# An antibody Fv against molybdopterin synthase

Our target is the molybdopterin synthase catalytic subunit from Desulfovibrionaceae.

Here is its sequence: MDISKTIAELKTLPGFLEKVGMVLVHNGVARATSRKGAPVATLEVKVDQDMVEKFRQEGEAMPGMFRVLVEARAGTFAPGDDLLFIVAAGDIREHVLASLTHTLTRIKAEAITKTEIAP

And here is the starting Fv, numbered sequentially along each chain: VH: EVQLVQSGAEVKKPGESLKISCKGSGYDFAKFFIGWVRQMPGKGLEWMGIILAENNIIRYSPSFQGQVTISADKSITTAYLQWSSLKASDTAMYYCARESKLSSFTLEYWGQGTLVTVSS VL: DIVMTQTPLSSPVTLGQPASISCRSSQSLLLLNGDNYLSWLQQRPGQPPRLLIYKASNRASGVPDRFSGSGAGTDFTLKISRVEAEDVGVYYCMQGIHFPLTFGGGTKVEIK

This is the structural model for those sequences.
Amino acid sequence: MDISKTIAELKTLPGFLEKVGMVLVHNGVARATSRKGAPVATLEVKVDQDMVEKFRQEGEAMPGMFRVLVEARAGTFAPGDDLLFIVAAGDIREHVLASLTHTLTRIKAEAITKTEIAP
Amino acid sequence: EVQLVQSGAEVKKPGESLKISCKGSGYDFAKFFIGWVRQMPGKGLEWMGIILAENNIIRYSPSFQGQVTISADKSITTAYLQWSSLKASDTAMYYCARESKLSSFTLEYWGQGTLVTVSS
Amino acid sequence: DIVMTQTPLSSPVTLGQPASISCRSSQSLLLLNGDNYLSWLQQRPGQPPRLLIYKASNRASGVPDRFSGSGAGTDFTLKISRVEAEDVGVYYCMQGIHFPLTFGGGTKVEIK
Repeated sequence: MDISKTIAELKTLPGFLEKVGMVLVHNGVARATSRKGAPVATLEVKVDQDMVEKFRQEGEAMPGMFRVLVEARAGTFAPGDDLLFIVAAGDIREHVLASLTHTLTRIKAEAITKTEIAP
Repeated sequence: EVQLVQSGAEVKKPGESLKISCKGSGYDFAKFFIGWVRQMPGKGLEWMGIILAENNIIRYSPSFQGQVTISADKSITTAYLQWSSLKASDTAMYYCARESKLSSFTLEYWGQGTLVTVSS
Repeated sequence: DIVMTQTPLSSPVTLGQPASISCRSSQSLLLLNGDNYLSWLQQRPGQPPRLLIYKASNRASGVPDRFSGSGAGTDFTLKISRVEAEDVGVYYCMQGIHFPLTFGGGTKVEIK
């Protein structure tokens, strides 16, 4: 996902100017270290794309939301690679933060499986 | 098997309140969106709104925002559509429908419909 | 709002002949996962709507193989290869990708 291009395209949609006061982006990146500090050489990611779409639509259905866009990548990744993009556009800060938090939390908990591989 | 059973037909006068129901069975009720759809006599389908009971996520179509209330009671696996003051233009068939497990917001399971007639 | 435009409004057909219904959306229904979130519903006279096709081309359970869906992006087609008497009714396309969810205006299939 090209985030800058995606935001520019959102701004062209009918209703954007009237309905959107905030665009918030999650850009998940593969780390060279695990949450406990162990080195990571590669990351294998499995994604249930039907569940990603379910959670994207849950987030977009929340109060004040205009669009929620998601790209969840599956495969083998190196540290620094992009894994997950969420672009949440909505009317006010409180609504957009809640929607992004919900969408991200559901996707990571229920749609994504990660396996970290040590050097 | 998934079933949606709606409350019976209603004959009402303008200004009266009404709450119609849609009871779901055969699935985990709270985990799936239920949508409400209006069909005016001789007309097409109009999406009114949806509810996800698990999180109480409710989204209305702009045309129906402030005109109706959508709610659910998880304990009896029932969704509701409610008017505080009916108008003659509310005369229509009202369907509930559940999203598909295979394709989000594809309306796969439909209730039998509730005919609401509002006249003097 | 995503506008869904169906043509024709009415499709009178001779029994056993094909029927074709077009649906166009004002925005792409294609997600990054490669799926198009367009469904087709059938409403027989006096009955609730019934799902025929989901994700543009997949038949729902119990739907005869004479029904097929095709298309991508903004242009979609429902085909009935050989119309039977039980196929009389109104057919709706629907987008399931962005709120508000929206339907096409409907196409009436009838036997001439």

Every structure and outcome we discuss is a computed prediction, with no experiment behind it.

## Heavy-chain loops and CDR-L3

We begin with H:Phe33Asn, which is predicted to destabilize the complex severely. (H: and L: mark the binder's heavy and light chains; target residues have no prefix.) In CDR-H1, the phenylalanine ring rests against Glu58 and Ala61 on a target helix. Asparagine is smaller and polar, so it probably cannot cover that patch, although the variant yields no reliable model in which to check. The starting design remains the parent sequence, the best so far and the one we build on.

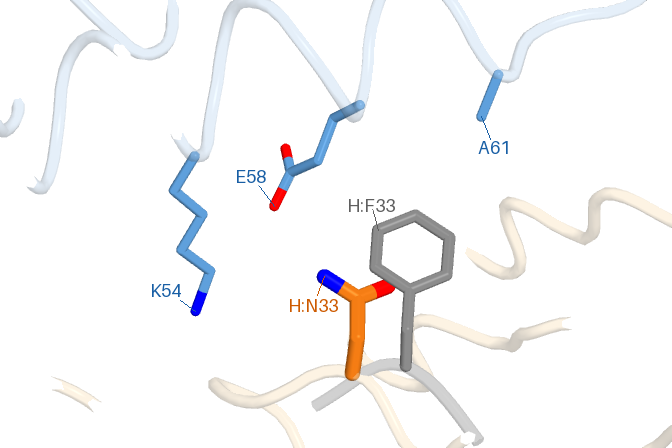
H:Phe33Asn is shown with the old side chain in gray, the new one in orange, and target residues Lys54, Glu58 and Ala61 in blue. In every panel, a dashed line is a polar contact in that particular model; the text follows the consensus of the predictions, so the two can differ.

Next comes H:Phe105His in CDR-H3, and predicted affinity hardly moves. Phenylalanine lies against Gln57; histidine keeps that contact and adds a hydrogen bond to the same residue. A new hydrogen bond need not be a net gain, perhaps because polar groups must give up water to form it. We keep the parent sequence.

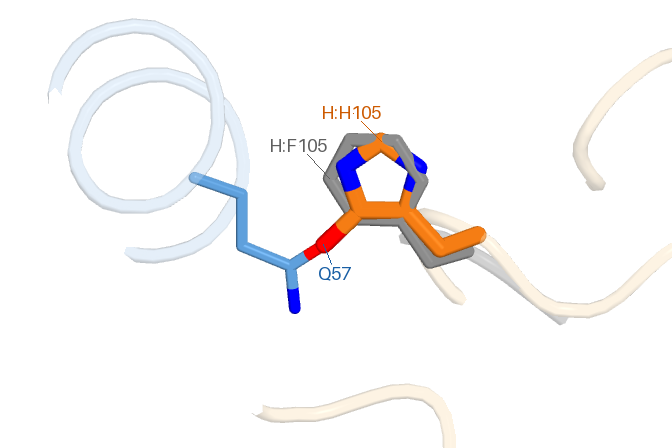
Here is H:Phe105His beside the target's Gln57.

Over in CDR-L3, L:Gly96Thr is disfavored by the calculation. The glycine makes a hydrogen bond to Gln57 through its backbone. Threonine's branched side chain may crowd the loop or change its shape, but the variant cannot be placed on the target with confidence, so this is an inference. Glycine stays.

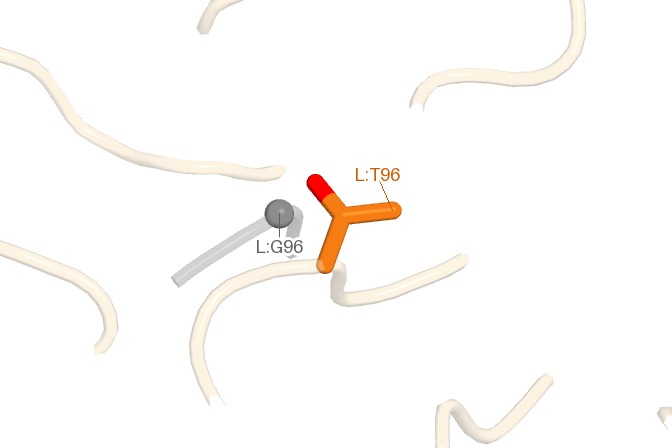
This view shows L:Gly96Thr, with no target residue near enough to be drawn.

With H:Glu54Asn in CDR-H2, predicted affinity is much lower. The glutamate only grazes Arg106, and we have no trustworthy structure for the asparagine variant. Losing a negative charge near an arginine could matter, but so light a contact does not readily explain so large an effect. We leave this substitution behind.

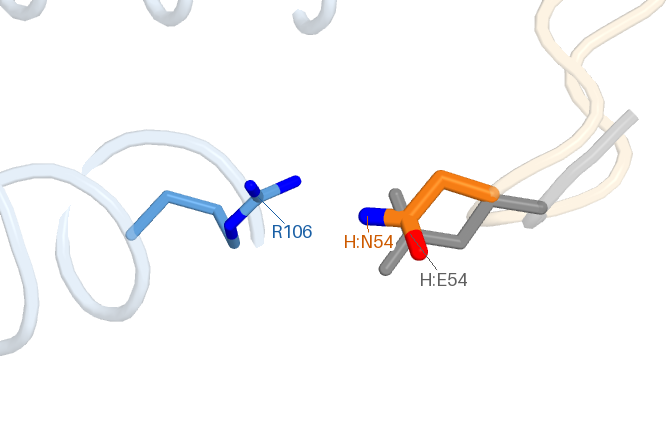
H:Glu54Asn appears with the target's Arg106.

Further along CDR-H2, H:Arg59Met is predicted to be tolerated, with no real gain. Arginine forms hydrogen bonds to the backbone of Glu60 and Met65 and leans on Ala61. Methionine cannot make those bonds and instead meets Met62, with the binder sitting differently on the target. That new arrangement may make up for what is lost. The parent sequence keeps its arginine.

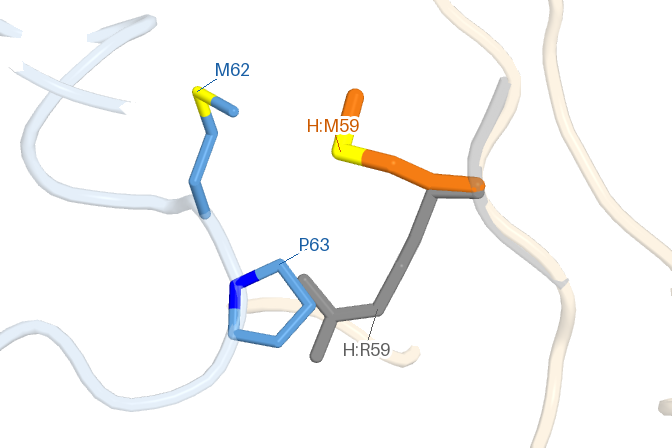
For H:Arg59Met, the old binder is laid onto the new pose, near target residues Met62 and Pro63.

## Along the target helix, from Asp50 to Ala61

Our next step, H:Phe105Leu, is predicted to stabilize the complex greatly. Leucine sits against Gln57 as phenylalanine does, and the neighboring H:Ser104 now gains a hydrogen bond to that glutamine. Since histidine makes no difference here, a reasonable reading is that a rigid ring fits poorly, and removing it lets CDR-H3 settle against the helix. H:Leu105 enters the parent sequence.

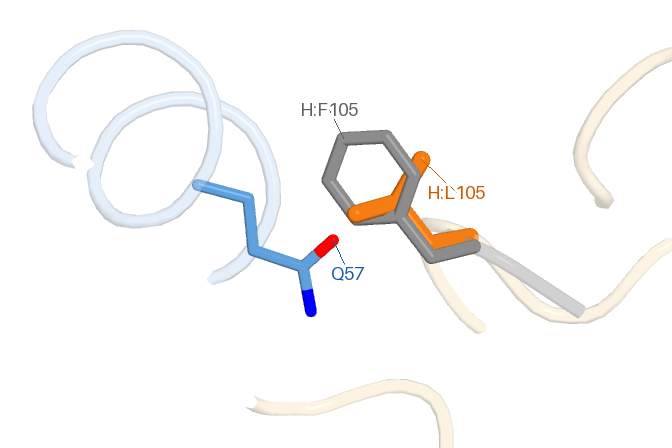
We see H:Phe105Leu next to the target's Gln57.

In the same loop, H:Leu102Arg leaves predicted affinity essentially unchanged. You might expect arginine to pair with the nearby Asp50, but like leucine it only brushes that residue. Elsewhere, the backbone hydrogen bond from L:Phe99 to Glu60 disappears. We do not carry the arginine forward.

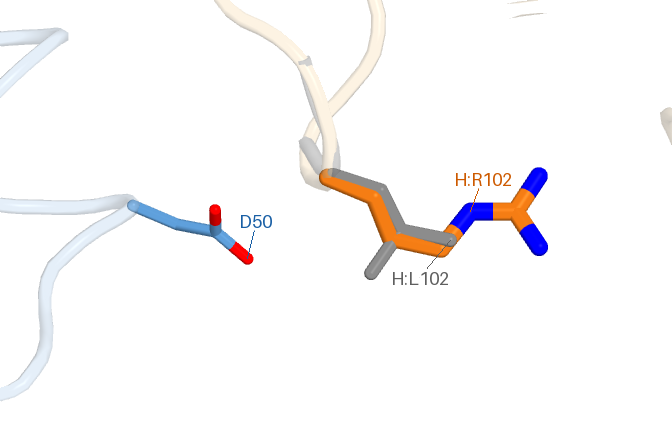
H:Leu102Arg is drawn with the target's Asp50.

Now we reverse a charge with H:Arg59Glu, and the calculation strongly disfavors it. Contact with Ala61 survives, but the hydrogen bonds to the backbone of Glu60 and Met65 go, as does the bond from L:Phe99 to Glu60. Why would methionine be tolerated, on the earlier parent sequence, when glutamate is not? Neither side chain can donate a hydrogen bond, but glutamate finds no replacement contact and brings a negative charge toward an acidic stretch of the target, which plausibly adds a penalty. Arginine stays.

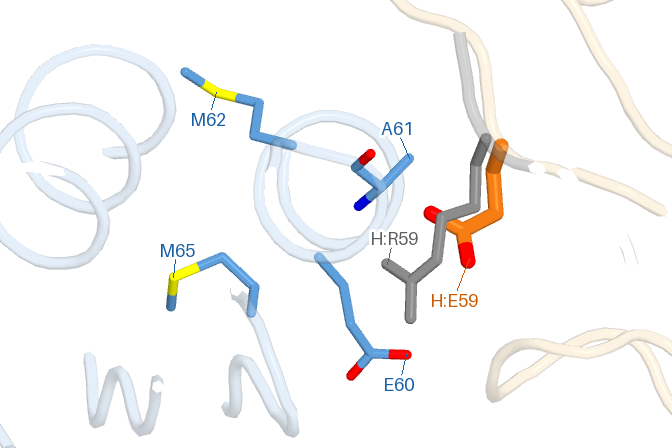
This close-up places H:Arg59Glu among target residues Glu60, Ala61, Met62 and Met65.

## Light-chain loops and CDR-H3

The calculation is indifferent to L:Ile97Arg in CDR-L3. The backbone hydrogen bond to Arg56 persists, while the new side chain puts a positive charge close to that same arginine. Hydrogen bonds also vanish between H:Arg59 and Met65, L:Gln27 and Arg67, and L:His98 and Glu60. These changes all sound costly, so the contacts do not explain the neutral result. The parent sequence is unchanged.

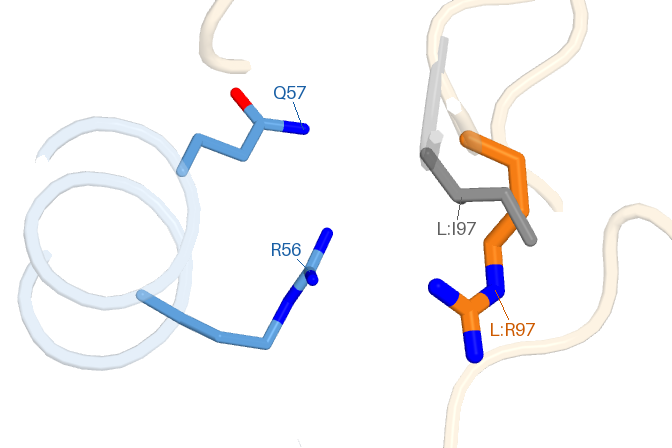
Here is L:Ile97Arg with the target's Arg56 and Gln57.

Turning to CDR-L1, L:Leu31Asn is predicted to be advantageous. Leucine simply rests against Glu53, whereas asparagine makes a hydrogen bond to it. An amide that can donate to a carboxylate is probably a better neighbor for this acidic residue than a hydrocarbon is. Next door, L:Leu32 gains contact with Val70, although H:Ser104 loses its bond to Gln57. The parent sequence now carries H:Phe105Leu + L:Leu31Asn.

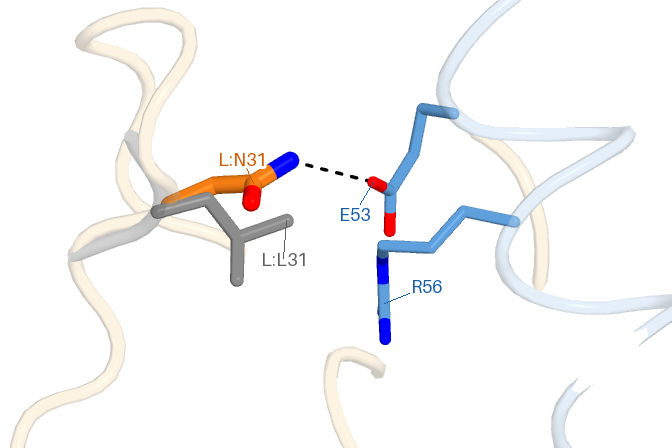
L:Leu31Asn is shown alongside target residues Glu53 and Arg56.

Back in CDR-H3, H:Leu102Tyr is predicted neither to stabilize nor to destabilize the complex. Tyrosine, for all its size, makes only the same glancing contact with Asp50 as leucine. The hydrogen bond from H:Ser104 to Gln57 returns, without evident benefit, and we stay with leucine.

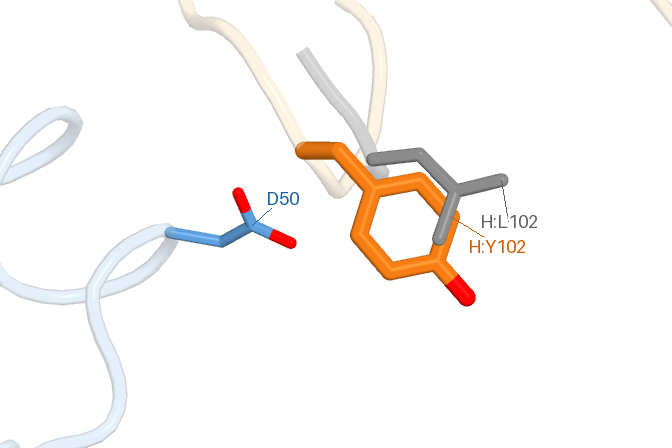
We see H:Leu102Tyr near the target's Asp50.

The following step repeats H:Leu102Arg, now with L:Asn31 in place, and predicted affinity again stays level. Arginine scarcely reaches Asp50, just like leucine, and once more L:Phe99 loses its backbone bond to Glu60. With aliphatic, aromatic and charged side chains faring alike, this position seems to lie at the margin of the interface. The parent sequence stands.

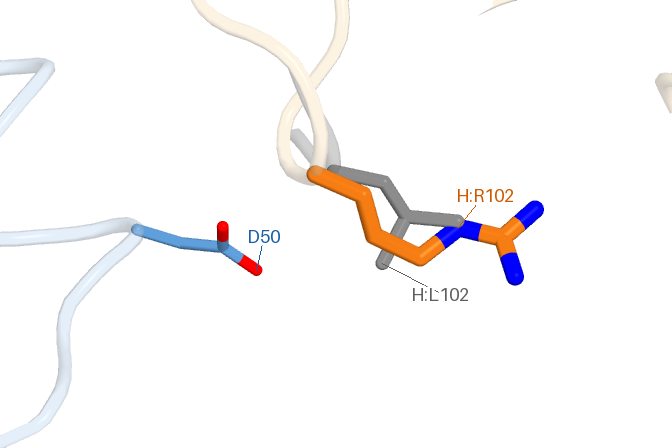
H:Leu102Arg appears again with the target's Asp50.

Then comes L:Ile97Trp, which is predicted to be damaging. Tryptophan keeps isoleucine's backbone hydrogen bond to Arg56, adds another to Gln57, and lays its ring against Glu53 and Arg56. L:His98 also gains a bond to Arg67, while L:Leu32 loses touch with Val70. The bulky ring may strain the neighboring loops, but the contacts give no clear explanation, and they remind us that a busier interface can be a less favorable one. We keep isoleucine.

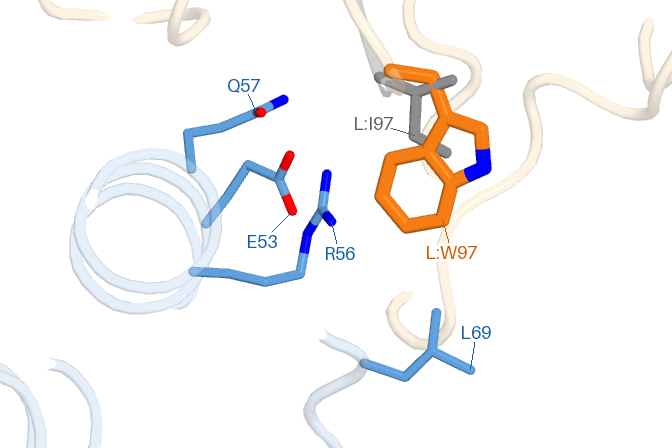
This view shows L:Ile97Trp with target residues Glu53, Arg56, Gln57 and Leu69.

With H:Leu105Gly, predicted affinity is higher. Leucine's side-chain contact with Gln57 gives way to a hydrogen bond from the glycine backbone, and the backbone of H:Ser104 bonds to Gln57 as well. That serine gives up its contact with Lys54. In CDR-H2, H:Ile57 now reaches Glu58, while H:Glu54 comes near the like charge of that same residue. Taking phenylalanine, histidine, leucine and glycine together, we can infer that less bulk and more flexibility help the main chain of CDR-H3 engage Gln57. Glycine is carried forward.

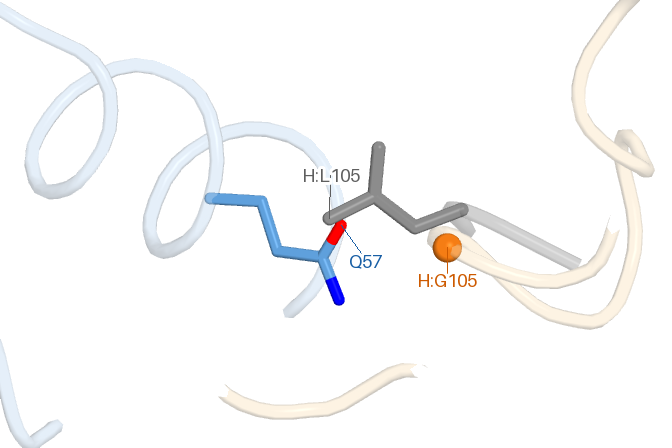
H:Leu105Gly is drawn beside the target's Gln57.

## The interface as a whole

That brings us to the best design of the series, H:Phe105Gly + L:Leu31Asn. Its predicted affinity is far higher than that of the starting Fv, and its interface is modelled with confidence.

Here is its sequence: VH: EVQLVQSGAEVKKPGESLKISCKGSGYDFAKFFIGWVRQMPGKGLEWMGIILAENNIIRYSPSFQGQVTISADKSITTAYLQWSSLKASDTAMYYCARESKLSSGTLEYWGQGTLVTVSS VL: DIVMTQTPLSSPVTLGQPASISCRSSQSLLNLNGDNYLSWLQQRPGQPPRLLIYKASNRASGVPDRFSGSGAGTDFTLKISRVEAEDVGVYYCMQGIHFPLTFGGGTKVEIK

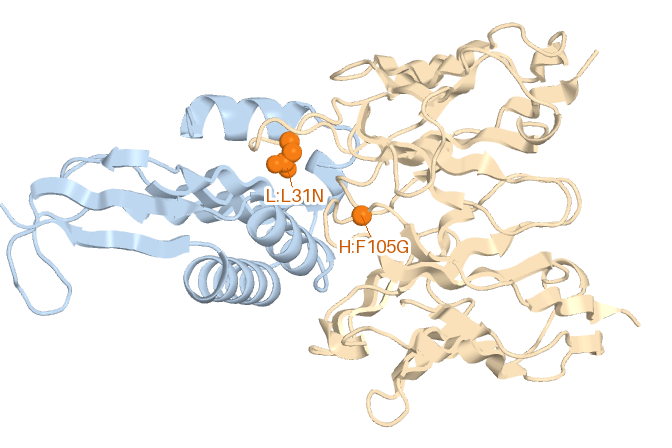
The whole final complex is shown with the target in pale blue, the binder in pale orange, and the side chains that differ from the start as orange spheres.

So what do the predictions favor against this target? Around Gln57, they favor backbone hydrogen bonds from small residues: H:Ser104, H:Gly105 and L:Gly96. Facing Glu53, they prefer a hydrogen-bond donor, L:Asn31, to leucine. Over Glu58 and Ala61 they favor nonpolar cover from the ring of H:Phe33, with H:Leu52 and H:Ile57 alongside, though those two are never varied.

Among the charged residues, the predictions support keeping H:Glu54, which forms a salt bridge with Arg106 in the final model, and H:Arg59, which bonds to the target's backbone, although methionine is tolerated there in another pose. The salt bridges from H:Glu99 to Lys54 and from L:Lys55 to Asp50 are present too, but untested.

The replacements tried for H:Leu102 bring no predicted gain. What the predictions advise against is asparagine in place of H:Phe33 or H:Glu54, an acid in place of H:Arg59, and bulk near Gln57, whether that means threonine for L:Gly96, tryptophan for L:Ile97, or a ring where H:Gly105 now sits.